# Editing a minibinder against glycerol dehydratase

How does a small helical protein grip a surface made mostly of loops? This site on glycerol dehydratase from Massilioclostridium mixes greasy side chains, flexible lysines and exposed backbone. A binder has to cover the nonpolar patches while still offering partners to the polar groups beside them.

The target, possibly one domain of the protein: MVVKKPSILVYVNHPDETILKEVCAGIEEEGVLFTVEQQQQEDLQELSFEAAKNSMLGSGIGIVDDHIALQISNIAKSKNPFVFYHASKLQCRLIGANSARVVKKKPLKNL

The starting binder, 66 residues long: QSPLEKLAERLIDEAVKLIEKIKDKETKEGMQKLLKKIIKEAPSAEDLTDDLKSNISIIKQVIANQ

Computed backbone of the complex, before any changes:
């Protein structure tokens, strides 16, 4: 049995491999634990909202195909400014880094 | 009053002014509640200032995208 440490949740549904790799690299560069979990939810904004809620760390990431969202707990789901369709590698790297920076209480990098 | 406590007071004032610029009522109210919680529960002046700086950066990006 493994004692679960708090980690950023990356919820995925049919994720593009490059998108997922870049997001995870962004989190790793900031030195925060993360967990990738397959989900049945197809709505990107709902997926990231669920990830943020279940992590209890204040942020969560959703990936559907090549679309990505970072949810921060105190931002309304419908007004999330961090939703990117057909996301670039740079956007994915920055989303990963910023999810970790929320947890570390560091200023976000500009997207 | 310490230098960190003076910084925290300036950051609180900045956060209050920025939150007032948020158009979405639900997000504004969420950020107001978070600010009150941070001030009440921060375990140190250092933690308070770090948390304020991080949240100010979030609020600025919310404003920039509304």
């Amino acid at each position: 049995m493994v004692v679960k440490k708090p980690s950023i949740l990356v919820y995925v549904n049919h994720p593009d491999e490059t998108i997922l790799k870049e997001v995870c690299a962004g989190i790793e560069e900031e030195g925060v634990l993360f967990t990738v979990e397959q989900q049945q939810q197809e709505d990107l904004q709902e997926l990231s909202f669920e990830a943020a809620k279940n992590s209890m760390l204040g942020s969560g990431i959703g990936i559907v195909d090549d679309h990505i969202a970072l949810q921060i707990s105190n931002i309304a789901k419908s007004k999330n400014p961090f939703v990117f369709y057909h996301a670039s590698k740079l956007q994915c790297r920055l989303i990963g880094a910023n999810s970790a920076r929320v947890v570390k209480k560091k200023p976000l990098k500009n997207l | 009053q310490s230098p960190l406590e003076k910084l925290a007071e300036r950051l609180i004032d900045e956060a209050v002014k920025l939150i007032e610029k948020i158009k979405d009522k639900e997000t504004k109210e969420g950020m107001q509640k978070l600010l009150k919680k941070i001030i009440k529960e921060a375990p140190s002046a250092e933690d308070l200032t770090d948390d304020l700086k991080s949240n100010i950066s979030i609020i600025k990006q919310v404003i920039a995208n509304q």

The binder meets the site with its second and third helices. A script chooses the edits, and each variant is built on and compared with the current lead, initially the starting design. All structures and binding outcomes here are computed, not measured.

## 1. L34R + Q61Y

Binder L34 rests against target N74, while binder Q61 touches target F82 and hydrogen-bonds to the K109 backbone. Predicted affinity improves, and this variant becomes the current lead.

R34 keeps the N74 contact and bonds to the backbone of S73. Y61 trades its hydrogen bond for packing against P81, F82 and L111, a nonpolar patch that plausibly suits a ring. Either edit could supply the gain.

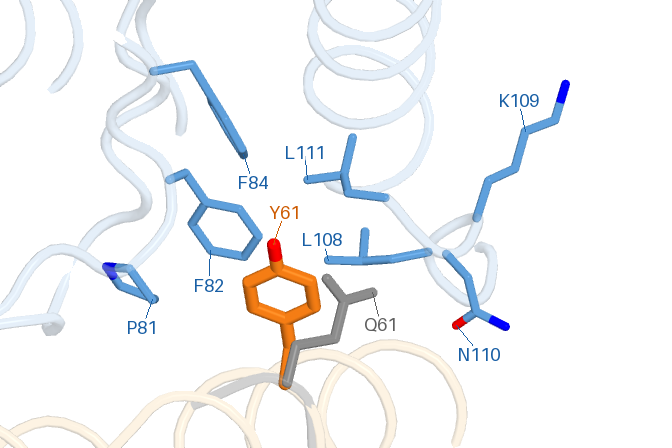
Q61Y near target P81, F82 and L111, with the old side chain gray, the new one orange and target residues blue. Throughout, dashed lines are the polar contacts of just the one model drawn; some don't hold up in repeat predictions, and the text doesn't count them.

## 2. D24A + V62N

D24, in a binder loop, touches target K79, and V62 in helix 3 sits against target I75. The predicted consequence is much weaker binding.

The binder adopts a different pose, with A24 making no lasting contact and N62 moving to target P107 and L108. Putting an amide where valine met isoleucine may disfavor the original fit.

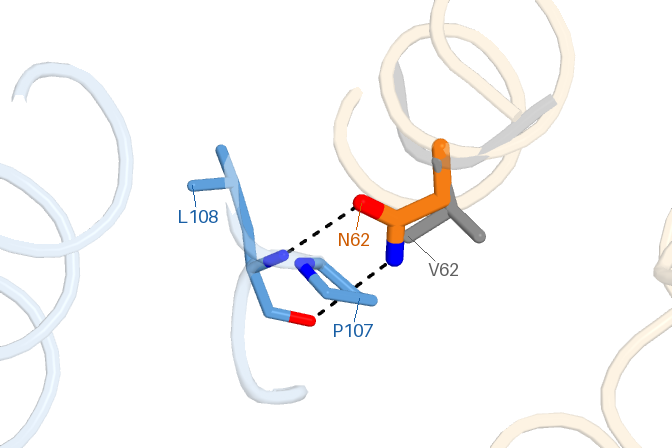
V62N near target P107 and L108, with the old binder laid onto the new pose.

## 3. D24S + S54L

D24 again starts beside target K79, while S54 touches target K105 and K106 and bonds to the latter's backbone. This variant is expected to surpass the current lead, and both edits carry forward.

S24 still touches K79. L54 gives up the hydrogen bond but adds contacts with V102 and L108. Filling that nonpolar space is the likely benefit, though the leucine is not tested alone.

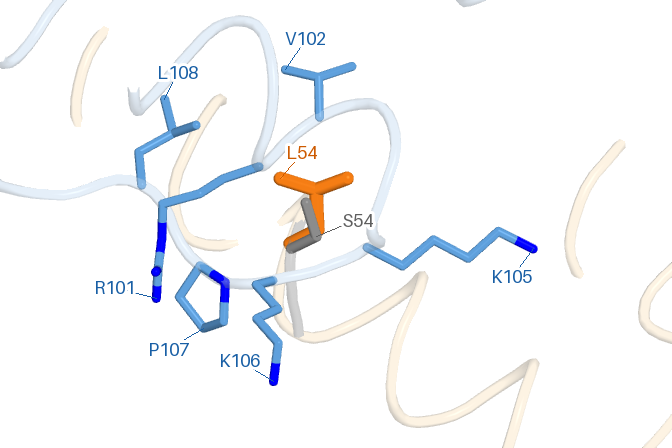
S54L among target V102, K105, K106 and L108.

## 4. E26R + Y61N

E26 leans on target A76, and Y61 covers target P81, F82 and L111. These edits sharply weaken modelled binding.

The pose shifts: R26 reaches S78 and K79, and binder T27 loses its hold on I75 and A76. N61 touches L108 and bonds to the K109 backbone, which probably cannot replace the ring's broad packing.

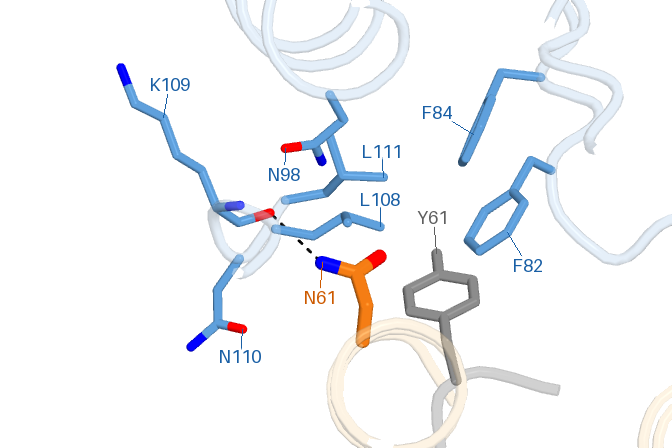
Y61N near target F82, L108, K109 and L111.

## 5. R34S + D50M

R34 bonds to target N74 and the S73 backbone, whereas D50 only grazes target K105. Predicted affinity falls.

S34 retains just a hydrogen bond to N74, and M50 lies against K105. The cost could come from reduced packing at 34, from removing an acid near a lysine, or both.

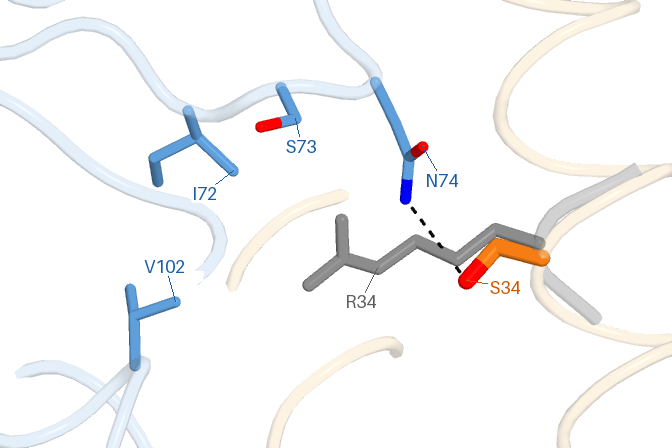
R34S beside target S73 and N74.

## 6. E26A + V62A

E26 contacts target A76, and V62 contacts target I75. In the model, binding is greatly weakened.

No reliable pose emerges, so there are no new contacts to read. Trimming both side chains may remove support along this target loop.

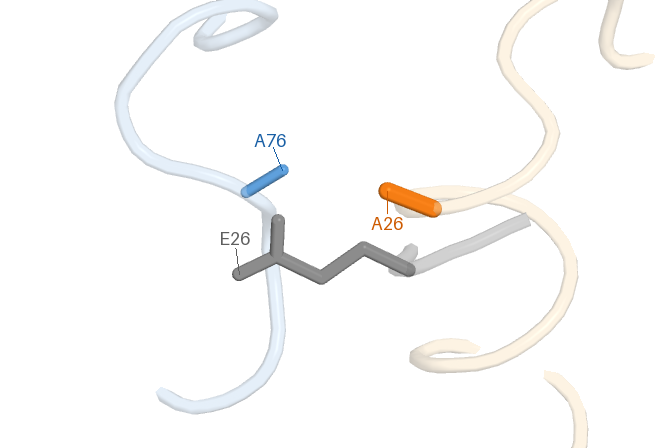
E26A with target A76.

## 7. T27N + L48K

T27 rests on target I75 and bonds to the A76 backbone; L48 has no regular contact with the target. The variant is expected to bind better than the current lead, and takes its place.

N27 bonds to the backbone at both A76 and K79, and binder M31 settles against I75. Binder S24 loses K79, and R34 loses its hydrogen bond to N74. K48 stays clear of the target, so an amide matching exposed backbone is the likelier explanation, although an indirect effect of K48 remains possible.

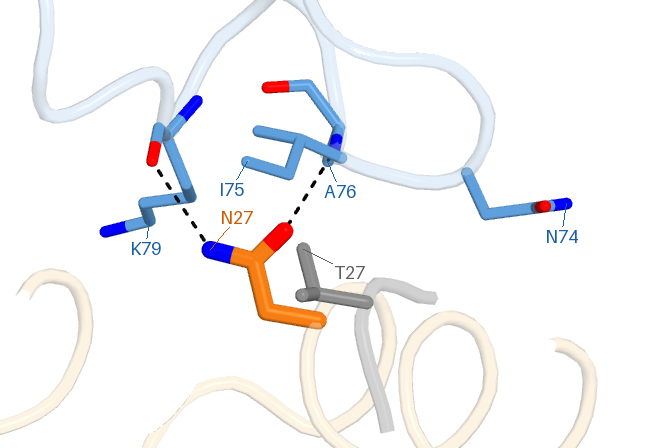
T27N beside target I75, A76 and K79.

## 8. R34H + I58M

R34 engages target S73 and N74, while I58 nestles against target I72 and L108. The pair greatly weakens predicted binding.

H34 keeps N74 but drops the S73 bond. M58 keeps its neighbors and adds V102. The contacts alone hardly explain so large a loss; flexible methionine may fit less snugly than branched isoleucine.

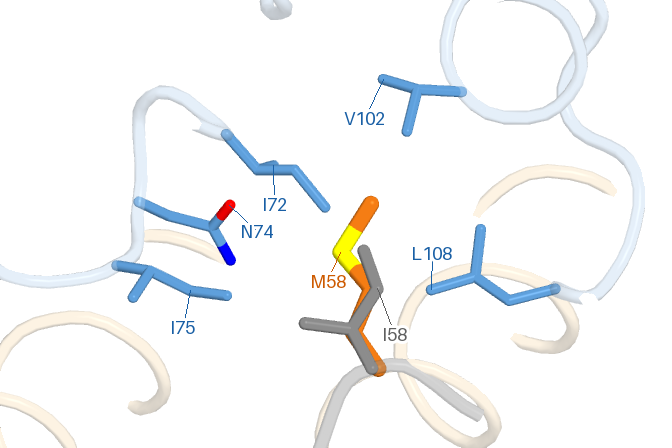
I58M among target I72, V102 and L108.

## 9. D47N + K53F

D47 forms a salt bridge with target K105, and K53 brushes target P107. Predicted affinity stays about the same, so the current lead stands.

N47 and F53 only skim those same residues. The salt bridge looks dispensable, perhaps because binder D51 also pairs with K105.

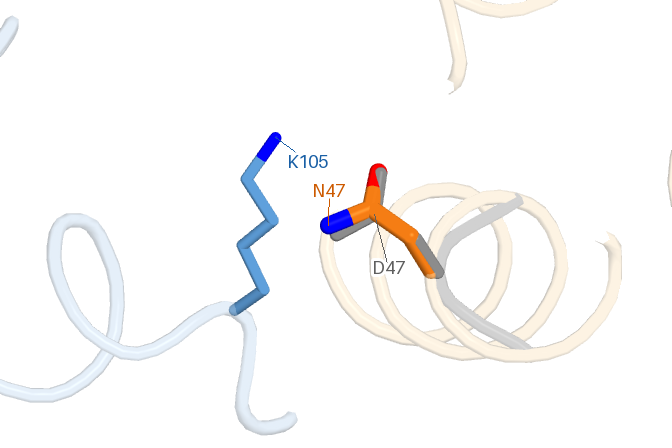
D47N near target K105.

## 10. G30L + S57D

G30 makes only glancing contact with target N74. S57 fits against target P107 and bonds to the L108 backbone. The computed result is far weaker binding.

L30 reaches N74, I75 and A76, but D57 keeps only the backbone bond. Binder M31, R34 and L54 also lose contacts. A larger, charged residue at 57 may sit poorly against the loop, though L30 could contribute.

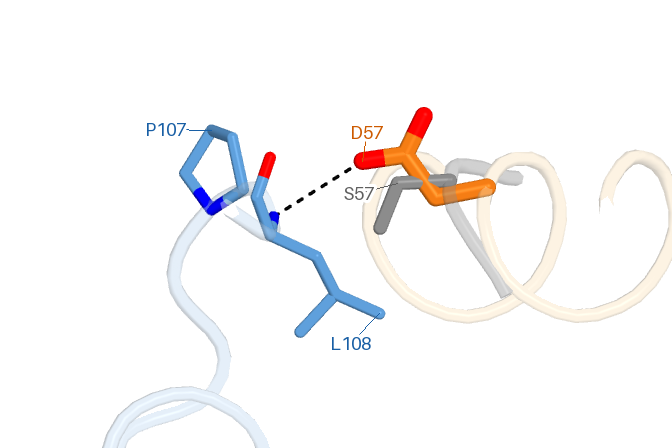
S57D beside target P107 and L108.

## 11. D51W + S57T

D51 lies along target K105 and forms a salt bridge with it, while S57 holds target P107 and L108. This variant is expected to fall far short of the current lead.

W51 touches K105 without pairing its charge, and D47's bridge disappears too, although binder D50 gains one with K106. T57 touches L108 but loses the backbone bond and P107. Lost charge pairing and a crowding methyl group are both plausible causes.

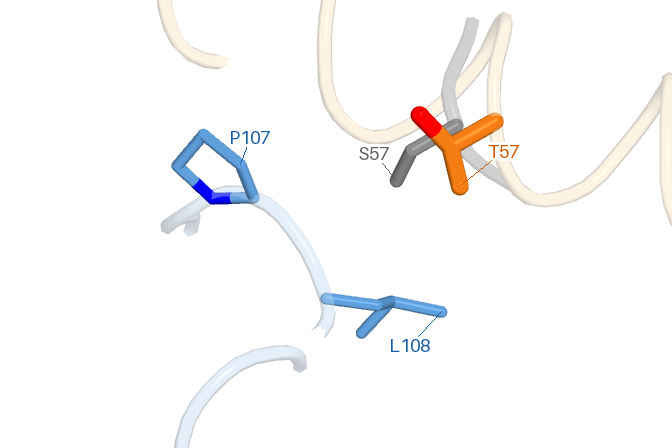
S57T beside target P107 and L108.

## 12. D50E + S57E

D50 sits at the fringe of target K105, and S57 again starts against P107 and L108. Together the edits weaken predicted binding.

E50 remains peripheral. E57 keeps the backbone bond but loses P107, while binder L54, I58 and Y61 each shed contact. This suggests that serine's small size lets helix 3 seat closely.

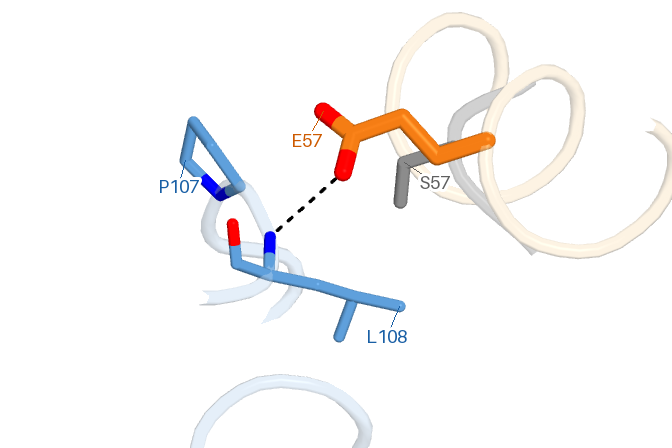
S57E beside target P107 and L108.

## 13. D50N + K53R

D50 and K53 lightly brush target K105 and P107, respectively. Predicted affinity is essentially unchanged, and neither edit is kept.

N50 and R53 remain just as marginal, as might be expected for similar polar side chains at the rim.

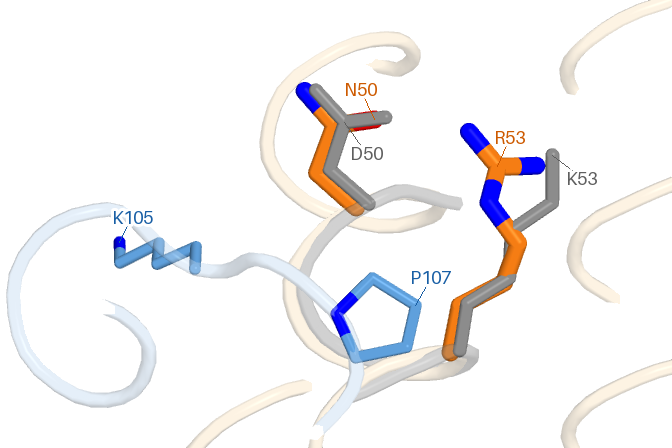
D50N and K53R near target K105 and P107.

## 14. L54F + I58W

L54 fits among target V102, K105, K106 and L108, next to I58 on target I72 and L108. The modelled consequence is a steep loss of binding.

The prediction yields no trustworthy pose. Aromatic rings on neighboring helical turns probably overfill the space that the aliphatic pair occupies.

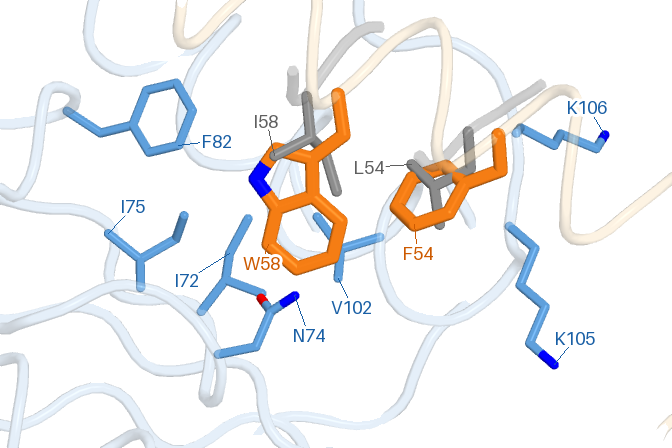
L54F and I58W with target I72, V102, K105 and K106.

## 15. V16A + K33D

V16, in helix 1, has no consistent target contact, and K33 just grazes target N74. The variant is expected to roughly equal the current lead, which stays.

A16 remains off the interface and D33 at its edge, which is probably why even a charge reversal matters little.

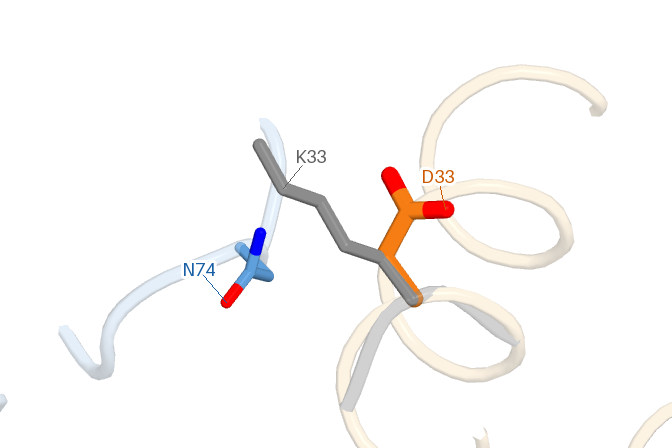
K33D near target N74.

## 16. G30K + R34K

G30 is barely in reach of target N74, while R34 touches it and bonds to the S73 backbone. These edits leave predicted binding about level and are not adopted.

K34 loses the S73 bond, but K30 lies along N74, I75 and A76, and binder N55 gains a bond to N74. Gains and losses may cancel. Position 30 can evidently accept a long side chain in this setting.

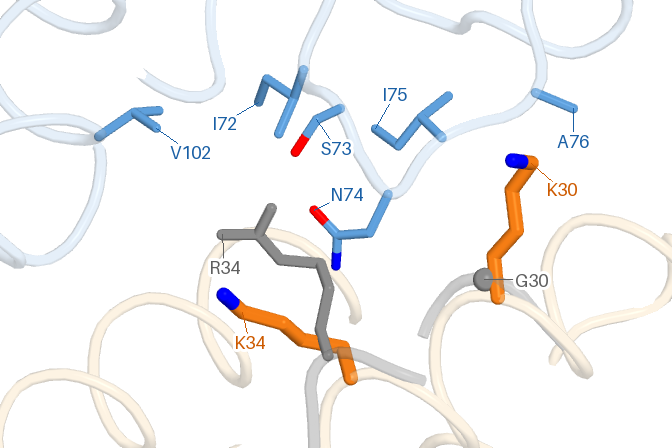
G30K and R34K near target S73, N74, I75 and A76.

## 17. R34T + D47E

R34 contacts target S73 and N74, and D47 pairs with target K105. Computed affinity hardly moves, leaving the current lead in place.

T34 and binder N55 both bond to N74, while E47 makes no lasting contact. Neither the arginine nor this salt bridge appears essential.

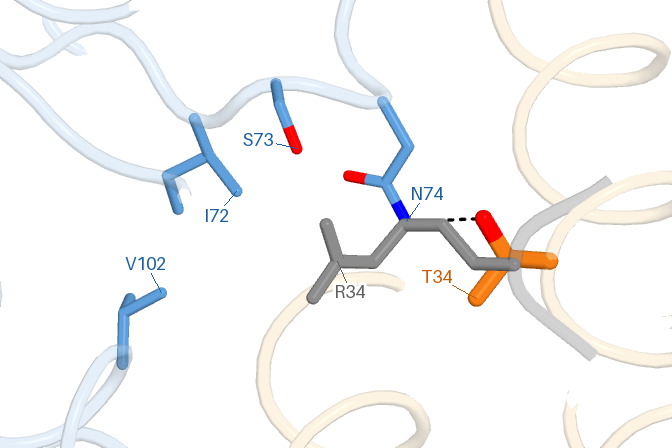
R34T beside target S73 and N74.

## 18. G30H + D50L

G30 and D50 only skim target N74 and K105, respectively. Predicted binding drops heavily.

No dependable pose is found, so the cause is unclear. A rigid ring may fit worse at 30 than flexible lysine, or position 50 may prefer a polar residue, as the methionine variant also hints.

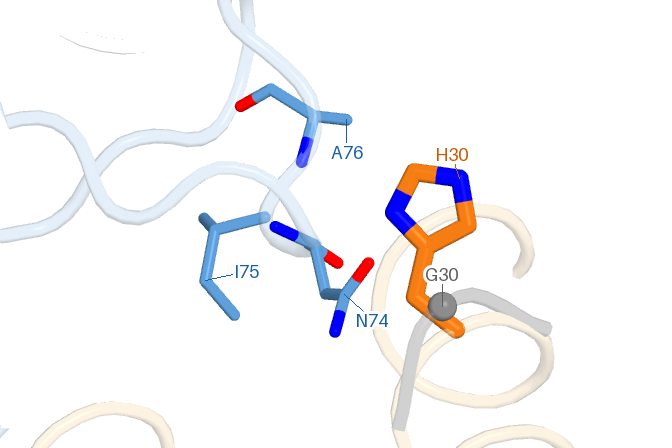
G30H with target N74, I75 and A76.

## 19. L4A + Y61V

L4 has no stable target contact, while Y61 spans target P81, F82 and L111. The variant is expected to bind much less well than the current lead.

A4 stays away from the target. V61 reaches only L108, and binder L54 loses K106. Valine seems too short to cover the ring's patch, though L4A could also affect the binder's fold.

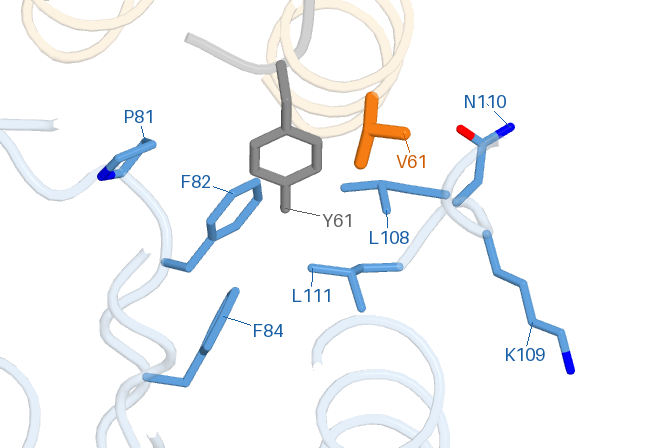
Y61V near target P81, F82, L108 and L111.

## What this target wants

The best design is variant 7, carrying D24S + T27N + L34R + L48K + S54L + Q61Y. It is predicted to bind far better than the start, with a confidently modelled interface.

Its sequence: QSPLEKLAERLIDEAVKLIEKIKSKENKEGMQKRLKKIIKEAPSAEDKTDDLKLNISIIKYVIANQ

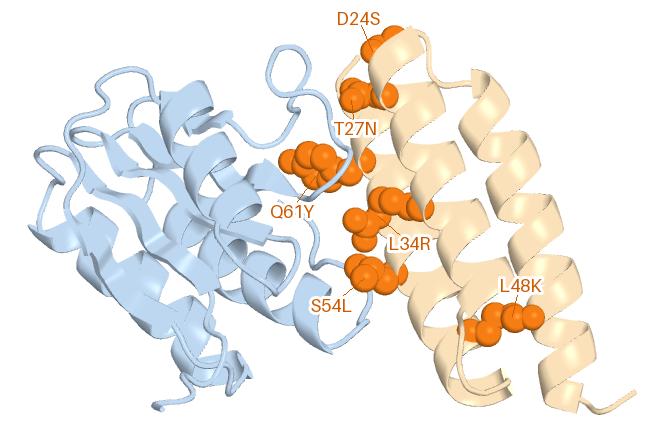
The final complex, with the target pale blue, the binder pale orange and side chains that differ from the start as orange spheres.

Because edits came in pairs, preferences at single positions are inferences. On binder helix 3, the predictions favor medium aliphatic side chains, L54 and I58, against target I72, V102 and L108. They favor an aromatic ring at 61 over P81, F82 and L111, and a small serine at 57 that both touches P107 and bonds to the L108 backbone. Binder D51 supplies an acid for target K105, while D47 looks optional.

On helix 2, they favor an amide at 27 for the backbone of target A76 and K79, with M31 covering I75. Position 34 accepts several polar residues beside N74, depending on the accompanying edit, and rim positions 33 and 53 appear tolerant.

The predictions argue against aromatic bulk at 54 and 58 together, methionine at 58, anything larger than serine at 57, and removing the ring at 61. Variants that replace E26 or V62, put tryptophan at 51, make 50 nonpolar, or place leucine or histidine at 30 also fare poorly, though each shares the blame with a second edit.